# Reshaping a nanobody against a viral tail fiber protein

The starting design is a 123-residue nanobody that rests against its target, a viral tail fiber protein, using both its three binding loops (CDR1 to CDR3) and its framework. All structures and outcomes here are computed predictions, not laboratory measurements.

Target sequence: MKKTNPFALFRTSTNDEVNGVVVNYGSFRVTVAYAGGANTDYNRLLMKLGKPYLKLIKSGNLPEEVTKEIDEKLYTQTIIKNFEVDVAEEGAEAPVWKRGIPTEEGEVLDYNEENLVSLLRSLPHLFEDIKSFAQDMSNYKPDLEVAKGN

Starting nanobody: EVQLVESGGGVVQPGRSLRLSCAASGFTISSYYMHWVRQAPGKGLEWIGNINAFGITRTNPSLKSLVTISRDDSTNTLYLQMNSLRAEDTAIYYCAREDPHRSFGRYLYIAYWGKGTLVTVSS

Modelled complex:
Amino acid sequence: MKKTNPFALFRTSTNDEVNGVVVNYGSFRVTVAYAGGANTDYNRLLMKLGKPYLKLIKSGNLPEEVTKEIDEKLYTQTIIKNFEVDVAEEGAEAPVWKRGIPTEEGEVLDYNEENLVSLLRSLPHLFEDIKSFAQDMSNYKPDLEVAKGN
Amino acid sequence: EVQLVESGGGVVQPGRSLRLSCAASGFTISSYYMHWVRQAPGKGLEWIGNINAFGITRTNPSLKSLVTISRDDSTNTLYLQMNSLRAEDTAIYYCAREDPHRSFGRYLYIAYWGKGTLVTVSS
């Protein structure tokens, strides 16, 4: 097999790394970009936010509360590309996806950073799952068959 | 042991070009995203760009057309070509390896850094 195949070079997962992969949680789905690599917005923001903490990060001593604050900014601004709620009527054959942020009361709020942060703070296990997905390069590997999900 | 050693910095005149090198040891450079990052005096870190395993590069849009990232797999060396240098390009330039393994903390994702090389653009 040729090591310098031009199709391999052009079929990398960089589009998915930047624009995100849809992760379906059933009643909602989240479009999750890669935390690194081709995601230039993430790489730029990470460097900006990390300046005051570089020594602590290198020594492994970054406080948990600082890590959470940085993650909220990084993920809401550069990783979560879309959030959609299934608003289809009961018994529908297919979901009807509406862009927005669900509430506990069943409302769908406008998609914005404030509402997204509030949701992630109220659902920390969801936030951890999104982080785990975004931090695993295997979720973004090239696939020669178009339309494969995770 | 993973090591990254930057070189090629120095004093250059505005409008000139400069190529920085990053010699890697302890790992195969083409197996990872490799990054260039800089820090100007009194400023925060600025991401310059990276190169993936397939040689595809991405650069900070603010530096578009001013920098070129390349890699020589036979010498395990990463390069940063900078053209039309300006005073604001004065900075310490770092190379860094991205860790694809999920780890703790944001900066463990870019976990291995060189010591940097100083570029001063001055008449």

Residues are numbered sequentially along each chain, not by an antibody scheme. The binder's framework residues Val37, Leu45, Trp47 and Trp113 gather around target Met47. From the loops, Tyr33 and Glu98 hydrogen-bond to target Glu17 and Tyr34 respectively, while Tyr107 lies against target Leu46 and Ile57. Each mutant is built on and compared with the running best, initially this design.

## E98K

Binder Glu98 in CDR3 rests on target Gly36 and hydrogen-bonds to Tyr34 and the Gly37 backbone. If I can only afford mutants that improve binding, does E98K qualify?

It doesn't; predicted binding falls sharply, and no reliable pose emerges. Lysine reverses the charge and cannot accept hydrogen bonds as glutamate does, which probably undoes this polar attachment.

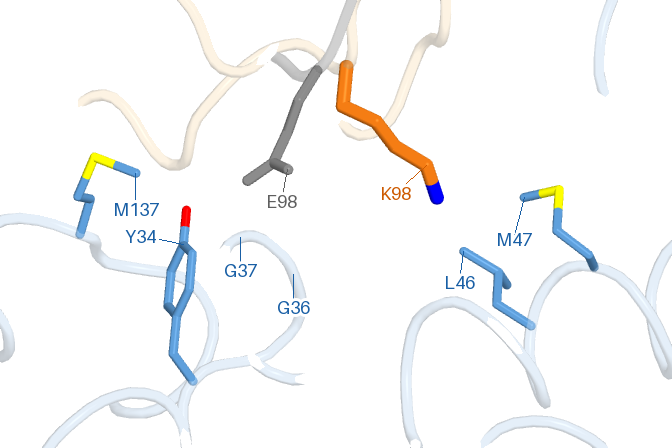
E98K overlaid on the earlier pose near target Tyr34, Gly36 and Gly37, with the old side chain gray, the new one orange and target residues blue. Only one of the repeated predictions is pictured each time, with dashes for its possible hydrogen bonds; the description keeps to bonds found in a majority of the models.

## R106P

Binder Arg106 in CDR3 only grazes target Lys131 and Gln135. Does R106P improve or worsen binding?

It improves predicted binding and joins the running best. Proline merely brushes target Tyr42, so contacts explain little. It may stiffen the loop, or help by removing a positive charge near target Lys131.

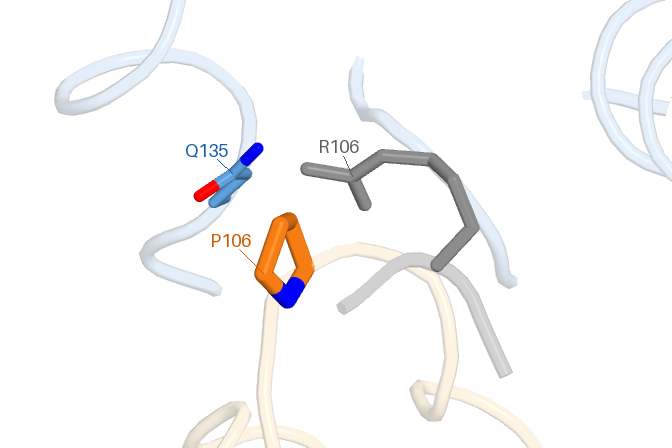
R106P near target Gln135, with the old binder overlaid on the mutant's pose.

## Y33W

Binder Tyr33 in CDR1 hydrogen-bonds to target Glu17 and also lies against Gly37 and Met137. Does Y33W leave affinity intact?

No, predicted affinity drops steeply, and the binder's placement becomes uncertain. Tryptophan is still aromatic, but it is bulkier and lacks the hydroxyl, so it probably cannot meet the target's carboxylate in the same way.

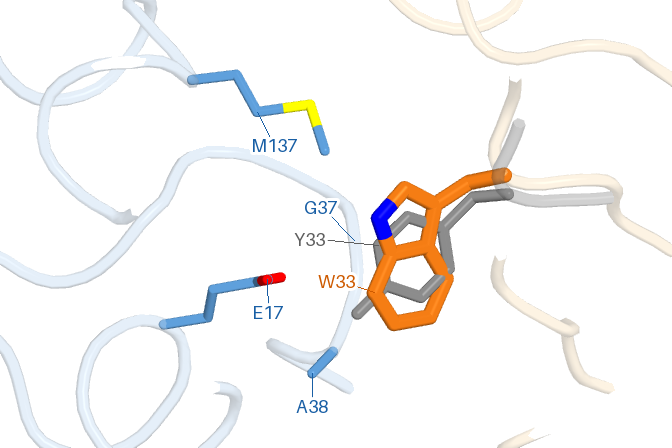
Y33W beside target Glu17, Gly37, Ala38 and Met137.

## Y33Q

How is recognition affected when Y33Q replaces that same binder tyrosine, with its ring against target Gly37 and Met137 and its bond to Glu17?

Predicted recognition suffers badly, with no dependable pose. Glutamine can form hydrogen bonds, but in this binding arrangement the reach and flat surface of tyrosine seem to matter.

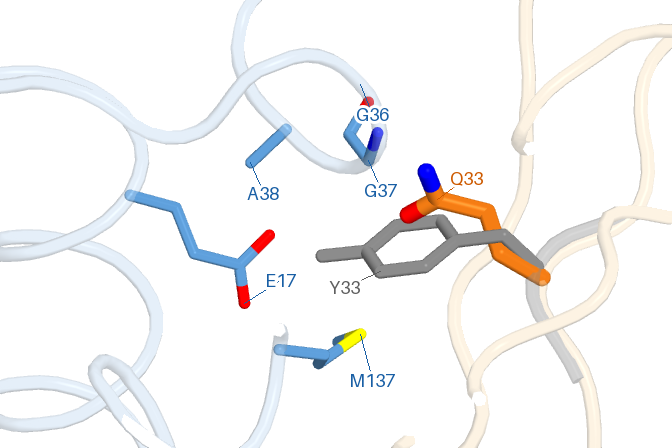
Y33Q overlaid on the earlier pose, near target Glu17, Gly37 and Met137.

## F54I/Y107S

In the running best, binder Phe54 in CDR2 contacts target Phe10, and Tyr107 in CDR3 sits among target Leu46, Ile57, Leu62 and Ile70. Does F54I/Y107S merit a budget reserved for stronger binders?

It doesn't; computed binding goes far down, and no clear pose remains. A small polar serine would leave the hydrophobic patch uncovered, though the loss of the ring at 54 may contribute.

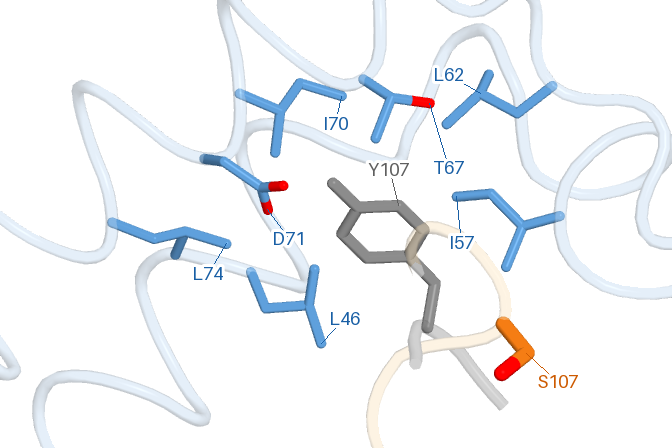
Y107S among target Leu46, Ile57, Leu62 and Ile70.

## F54W/P100L/R102L

Binder Phe54 meets target Phe10, and Pro100 in CDR3 skims target Tyr34, Gln135 and Met137. Binder Arg102 leans on target Gln135 and hydrogen-bonds to the Ala35 backbone. Does F54W/P100L/R102L help or hurt binding?

It hurts predicted binding greatly, leaving no trustworthy pose. Leucine cannot replace arginine's hydrogen bond, and removing proline may loosen the loop, but neither effect can be separated from the added bulk at 54.

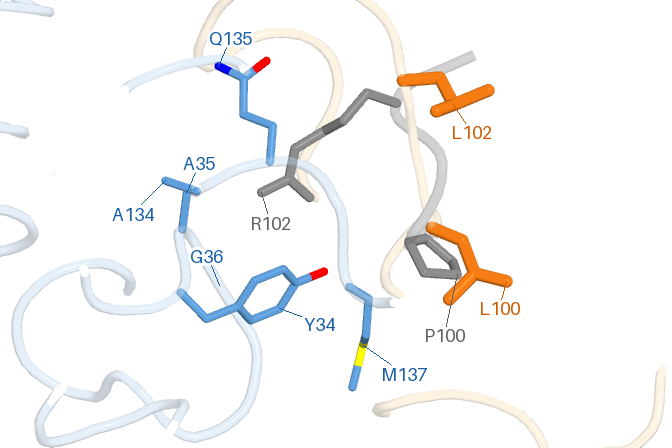
R102L and P100L overlaid on the earlier pose, near target Tyr34, Ala35 and Gln135.

## Y33M

Does affinity survive when Y33M puts a flexible, nonpolar side chain where binder Tyr33 meets target Glu17, Gly37 and Met137?

No, modelled affinity falls heavily, and the complex has no convincing arrangement. Methionine offers neither a ring nor a hydrogen-bond donor, suggesting that hydrophobic character alone is not enough here.

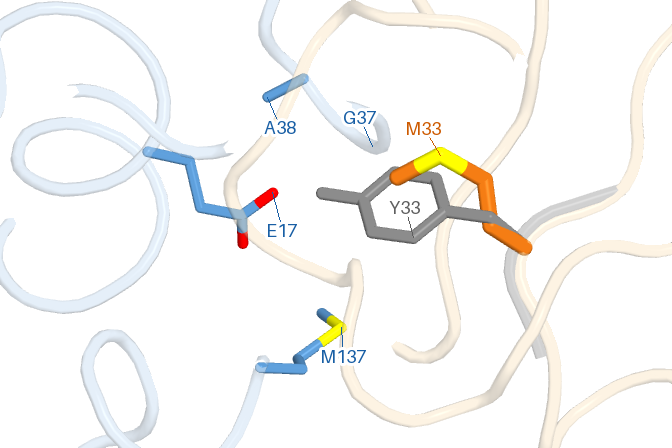
Y33M overlaid on the earlier pose, beside target Glu17, Gly37 and Met137.

## Y33I/F54I/R102V

Binder Tyr33 bonds to target Glu17, Phe54 touches target Phe10, and Arg102 bonds to the backbone of target Ala35. What does Y33I/F54I/R102V do to recognition?

Recognition is predicted to suffer severely, without a reliable pose. These branched, nonpolar side chains can make neither hydrogen bond, a plausible cause, although no single substitution can be blamed.

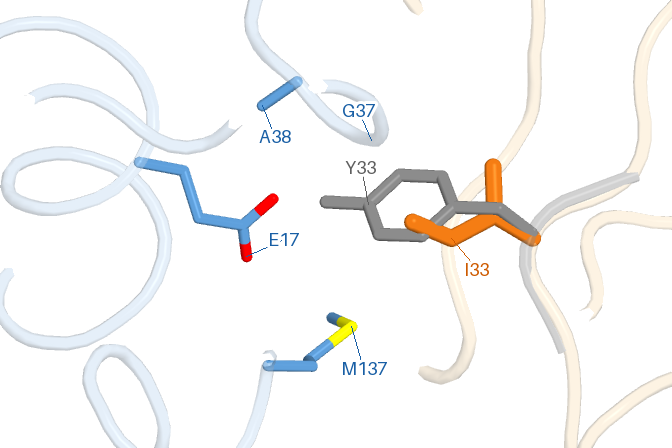
Y33I overlaid on the earlier pose, near target Glu17, Ala38 and Met137.

## Y33W/R58Y/Y107A

Binder Tyr33 engages target Glu17, Arg58 in CDR2 rests on target Ala38, and Tyr107 covers the patch around target Leu46. With funds only for improvements, does Y33W/R58Y/Y107A make the cut?

It doesn't; expected binding is far weaker and the pose unresolved. Y33W is already damaging alone, and alanine at 107 probably adds a packing loss. The effect of R58Y is unknown.

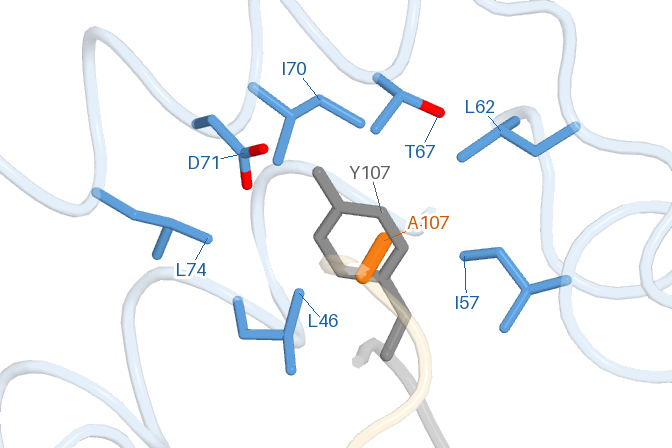
Y107A facing target Leu46, Ile57, Leu62 and Ile70.

## P100M/P106L/Y107A

Binder Pro100 grazes target Tyr34, Gln135 and Met137, Pro106 brushes target Tyr42, and Tyr107 fills the hydrophobic patch. Is binding better or worse with P100M/P106L/Y107A?

It is predicted to be worse. Met100 keeps the same faint contacts, Leu106 just reaches target Ile57, and Ala107 has no lasting contact. Lost packing at 107 is a likely cause, though removing the prolines may also matter.

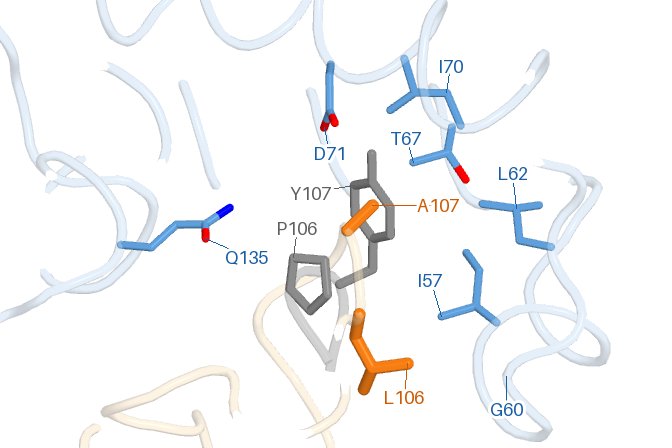
Y107A and P106L near target Ile57, Leu62 and Ile70.

## Y33W/F54A/H101P

Binder Tyr33 bonds to target Glu17 and Phe54 lies on target Phe10, while His101 in CDR3 has no stable partner. Does Y33W/F54A/H101P preserve affinity?

No, predicted affinity plunges, and the binder cannot be placed with confidence. Y33W could account for this by itself, so little can be concluded about the other substitutions.

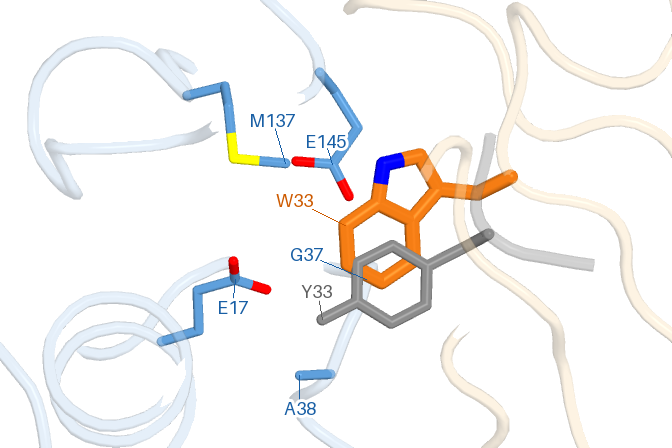
Y33W with target Glu17, Gly37, Met137 and Glu145.

## F54R/Y109N

Binder Phe54 contacts target Phe10, while Tyr109 in CDR3 lies against target Gly36, Tyr42 and Leu46 and hydrogen-bonds to Asn43. How does F54R/Y109N affect recognition?

Predicted recognition improves, and both substitutions enter the running best alongside R106P. Arg54 lightly touches target Phe10, Ser13 and Thr14, and Asn109 skims target Ala35 and Gln135. These lighter contacts do not explain the gain, and neither substitution is tested alone.

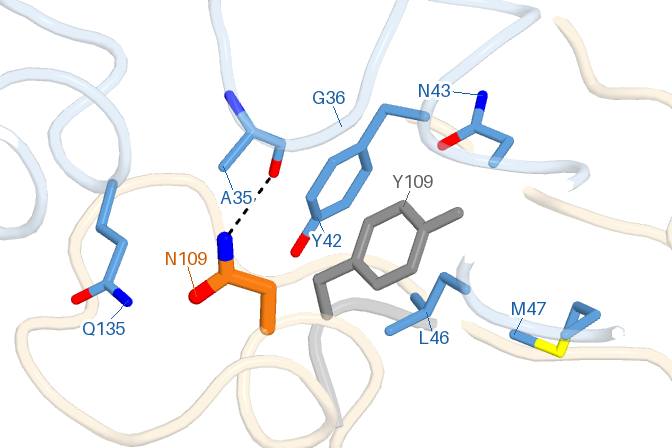
Y109N near target Ala35, Tyr42, Asn43 and Gln135.

## N50T/E98H/F104E

Binder Asn50 in CDR2 and Glu98 both hydrogen-bond to the backbone of target Gly37, and Glu98 also bonds to target Tyr34. Binder Phe104 in CDR3 grazes target Gln135. If only tighter binding is worth paying for, does N50T/E98H/F104E qualify?

It doesn't; computed binding drops a long way, with no settled pose. As with E98K, disrupted hydrogen bonding around target Gly37 is plausible, though the new charge at 104 could contribute.

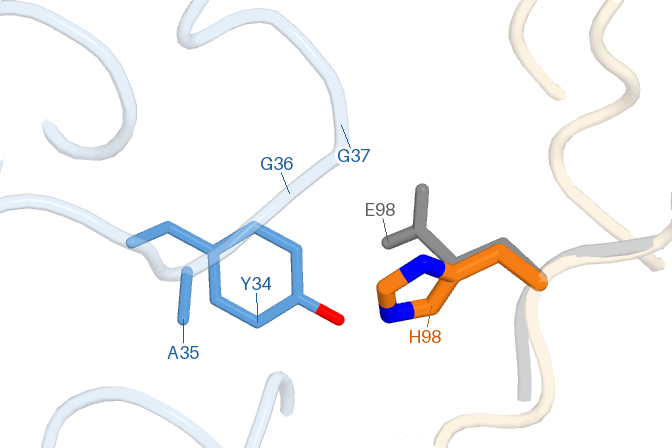
E98H overlaid on the earlier pose, beside target Tyr34, Gly36 and Gly37.

## R102L

Binder Arg102 now makes only glancing contact with target Gln135. Does R102L strengthen or weaken binding?

It weakens predicted binding. Leu102 finds no steady partner, and binder Tyr33 loses its packing against target Ala38. Arginine may suit this apparently exposed position better, or indirectly help seat the loops.

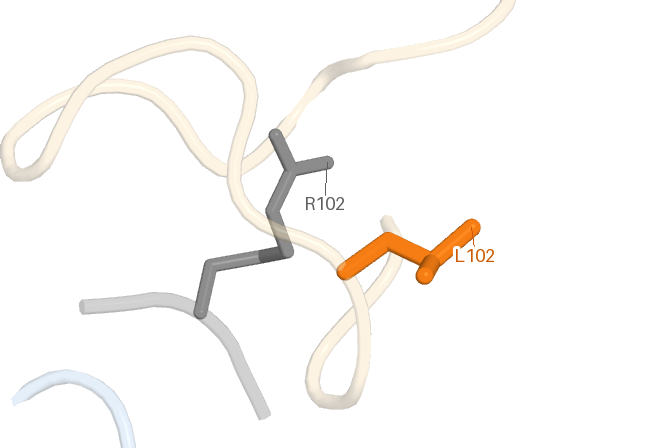
R102L with the old binder overlaid on the mutant's pose and no target residue close enough to draw.

## D99I/H101Y/L108F

In CDR3, binder Asp99 brushes target Tyr34, His101 now hydrogen-bonds to target Asp136, and Leu108 has no regular contact. Is affinity intact after D99I/H101Y/L108F?

No, modelled affinity is far lower. Ile99 still brushes target Tyr34, and Tyr101 rests on target Asp136 without the hydrogen bond. Phe108 reaches target Leu46, Ile57, Leu62 and Ile70, and binder Leu45 gains target Lys51, but binder Tyr107 loses target Ile57 and Tyr33 loses target Ala38. The new ring may compete with its neighbour for the patch, and the lost bond or charge may also be costly.

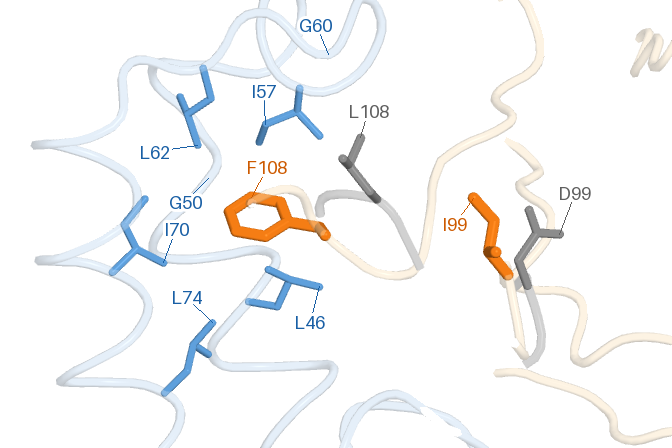
L108F and D99I, with target Leu46, Ile57, Leu62 and Ile70.

## Y33Q/G105Y/Y107I

Binder Tyr33 hydrogen-bonds to target Glu17 and the Ala38 backbone, and Gly105 in CDR3 has no steady contact. Binder Tyr107 covers the hydrophobic patch and bonds to the backbones of target Leu46 and Gly50. What happens to recognition with Y33Q/G105Y/Y107I?

Predicted recognition improves, and all three substitutions join the running best. The pose shifts: Tyr105 lies on target Thr67 and Asp71, Ile107 nestles against target Leu46, Leu49, Gly50 and Ile70, and Gln33 only grazes target Asn43.

Binder His35, Leu45 and Arg58 gain contacts with target Met47, Lys51 and Gly37 respectively. Binder Leu45 and Asn60 lose their packing against target Leu54 and Arg44, and Asn50 loses its bond to target Gly37. Y33Q is very harmful alone in an earlier design, so the new CDR3 packing may relieve the dependence on Tyr33, although the credit cannot be divided.

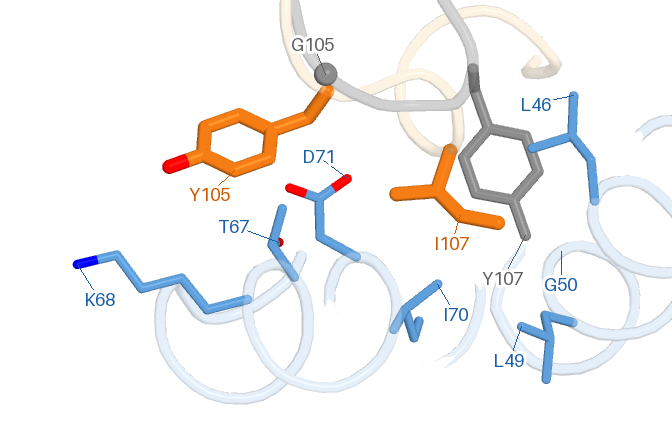
Y107I and G105Y against target Leu46, Leu49, Thr67, Ile70 and Asp71.

## I107P

Binder Ile107 fits against target Leu46, Leu49, Gly50 and Ile70. On a budget limited to gains in binding, does I107P qualify?

It doesn't; predicted binding falls drastically, and no credible pose is found. Proline has less reach and constrains the backbone, so it probably both vacates the patch and distorts the loop next to binder Pro106.

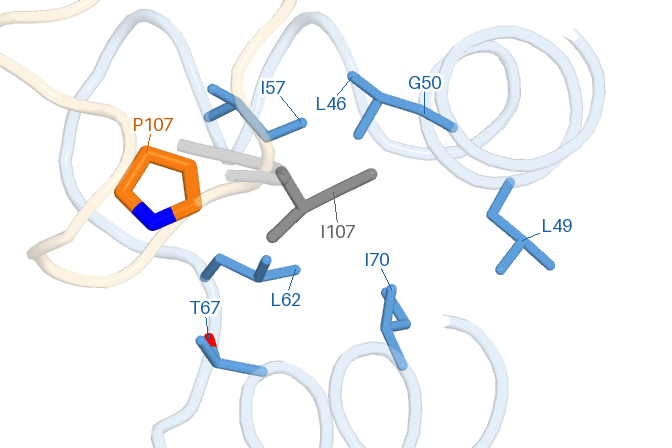
I107P overlaid on the earlier pose, near target Leu46, Leu49, Gly50 and Ile70.

## L108V

In the shifted pose, binder Leu108 rests against target Leu62 and Thr67. Does L108V improve or worsen binding?

It worsens predicted binding. Val108 only skims target Ile57, although binder Ala111 gains packing there. Valine is one carbon shorter and apparently cannot reach the surface that leucine covers.

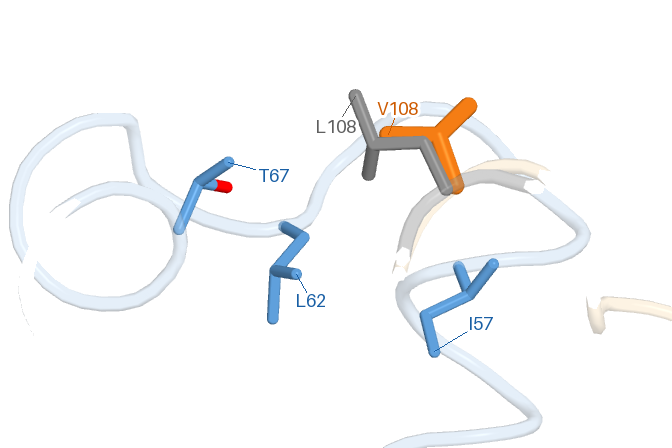
L108V near target Ile57, Leu62 and Thr67.

## The overall best design

The best design carries Y33Q/F54R/G105Y/R106P/Y107I/Y109N. It is predicted to bind far better than the start, and its interface is modelled with confidence.

Final sequence: EVQLVESGGGVVQPGRSLRLSCAASGFTISSYQMHWVRQAPGKGLEWIGNINARGITRTNPSLKSLVTISRDDSTNTLYLQMNSLRAEDTAIYYCAREDPHRSFYPILNIAYWGKGTLVTVSS

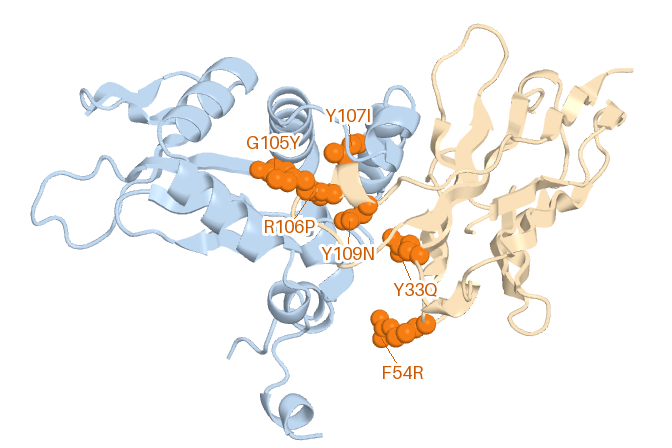
The whole final complex, with the target pale blue, the binder pale orange and side chains that differ from the start as orange spheres.

## What does this target want from a binder?

The predictions favor broad, largely hydrophobic coverage of the target's helices. Binder His35, Val37, Leu45, Trp47, Ile110 and Trp113 surround target Met47, while Leu45, Tyr94 and Trp113 meet target Lys51. These positions are never varied, so their importance is inferred from contacts alone.

In CDR3, the favored design has aromatic Phe104 against target Glu128, Lys131 and Gln135, aromatic Tyr105 against target Thr67 and Asp71, and Pro106 against target Tyr42 and Leu74. Position 107 appears to need a substantial hydrophobic side chain for target Leu46 and Ile70, and position 108 does best with leucine's reach toward target Leu62.

The predictions disfavor proline at binder position 107, valine at 108 and leucine at 102, as well as combinations that shrink 107 to alanine or serine. In the earlier pose they also favor keeping Glu98 and Tyr33. Neither position is a main contact in the final complex, so what a position needs is best judged again whenever the pose moves.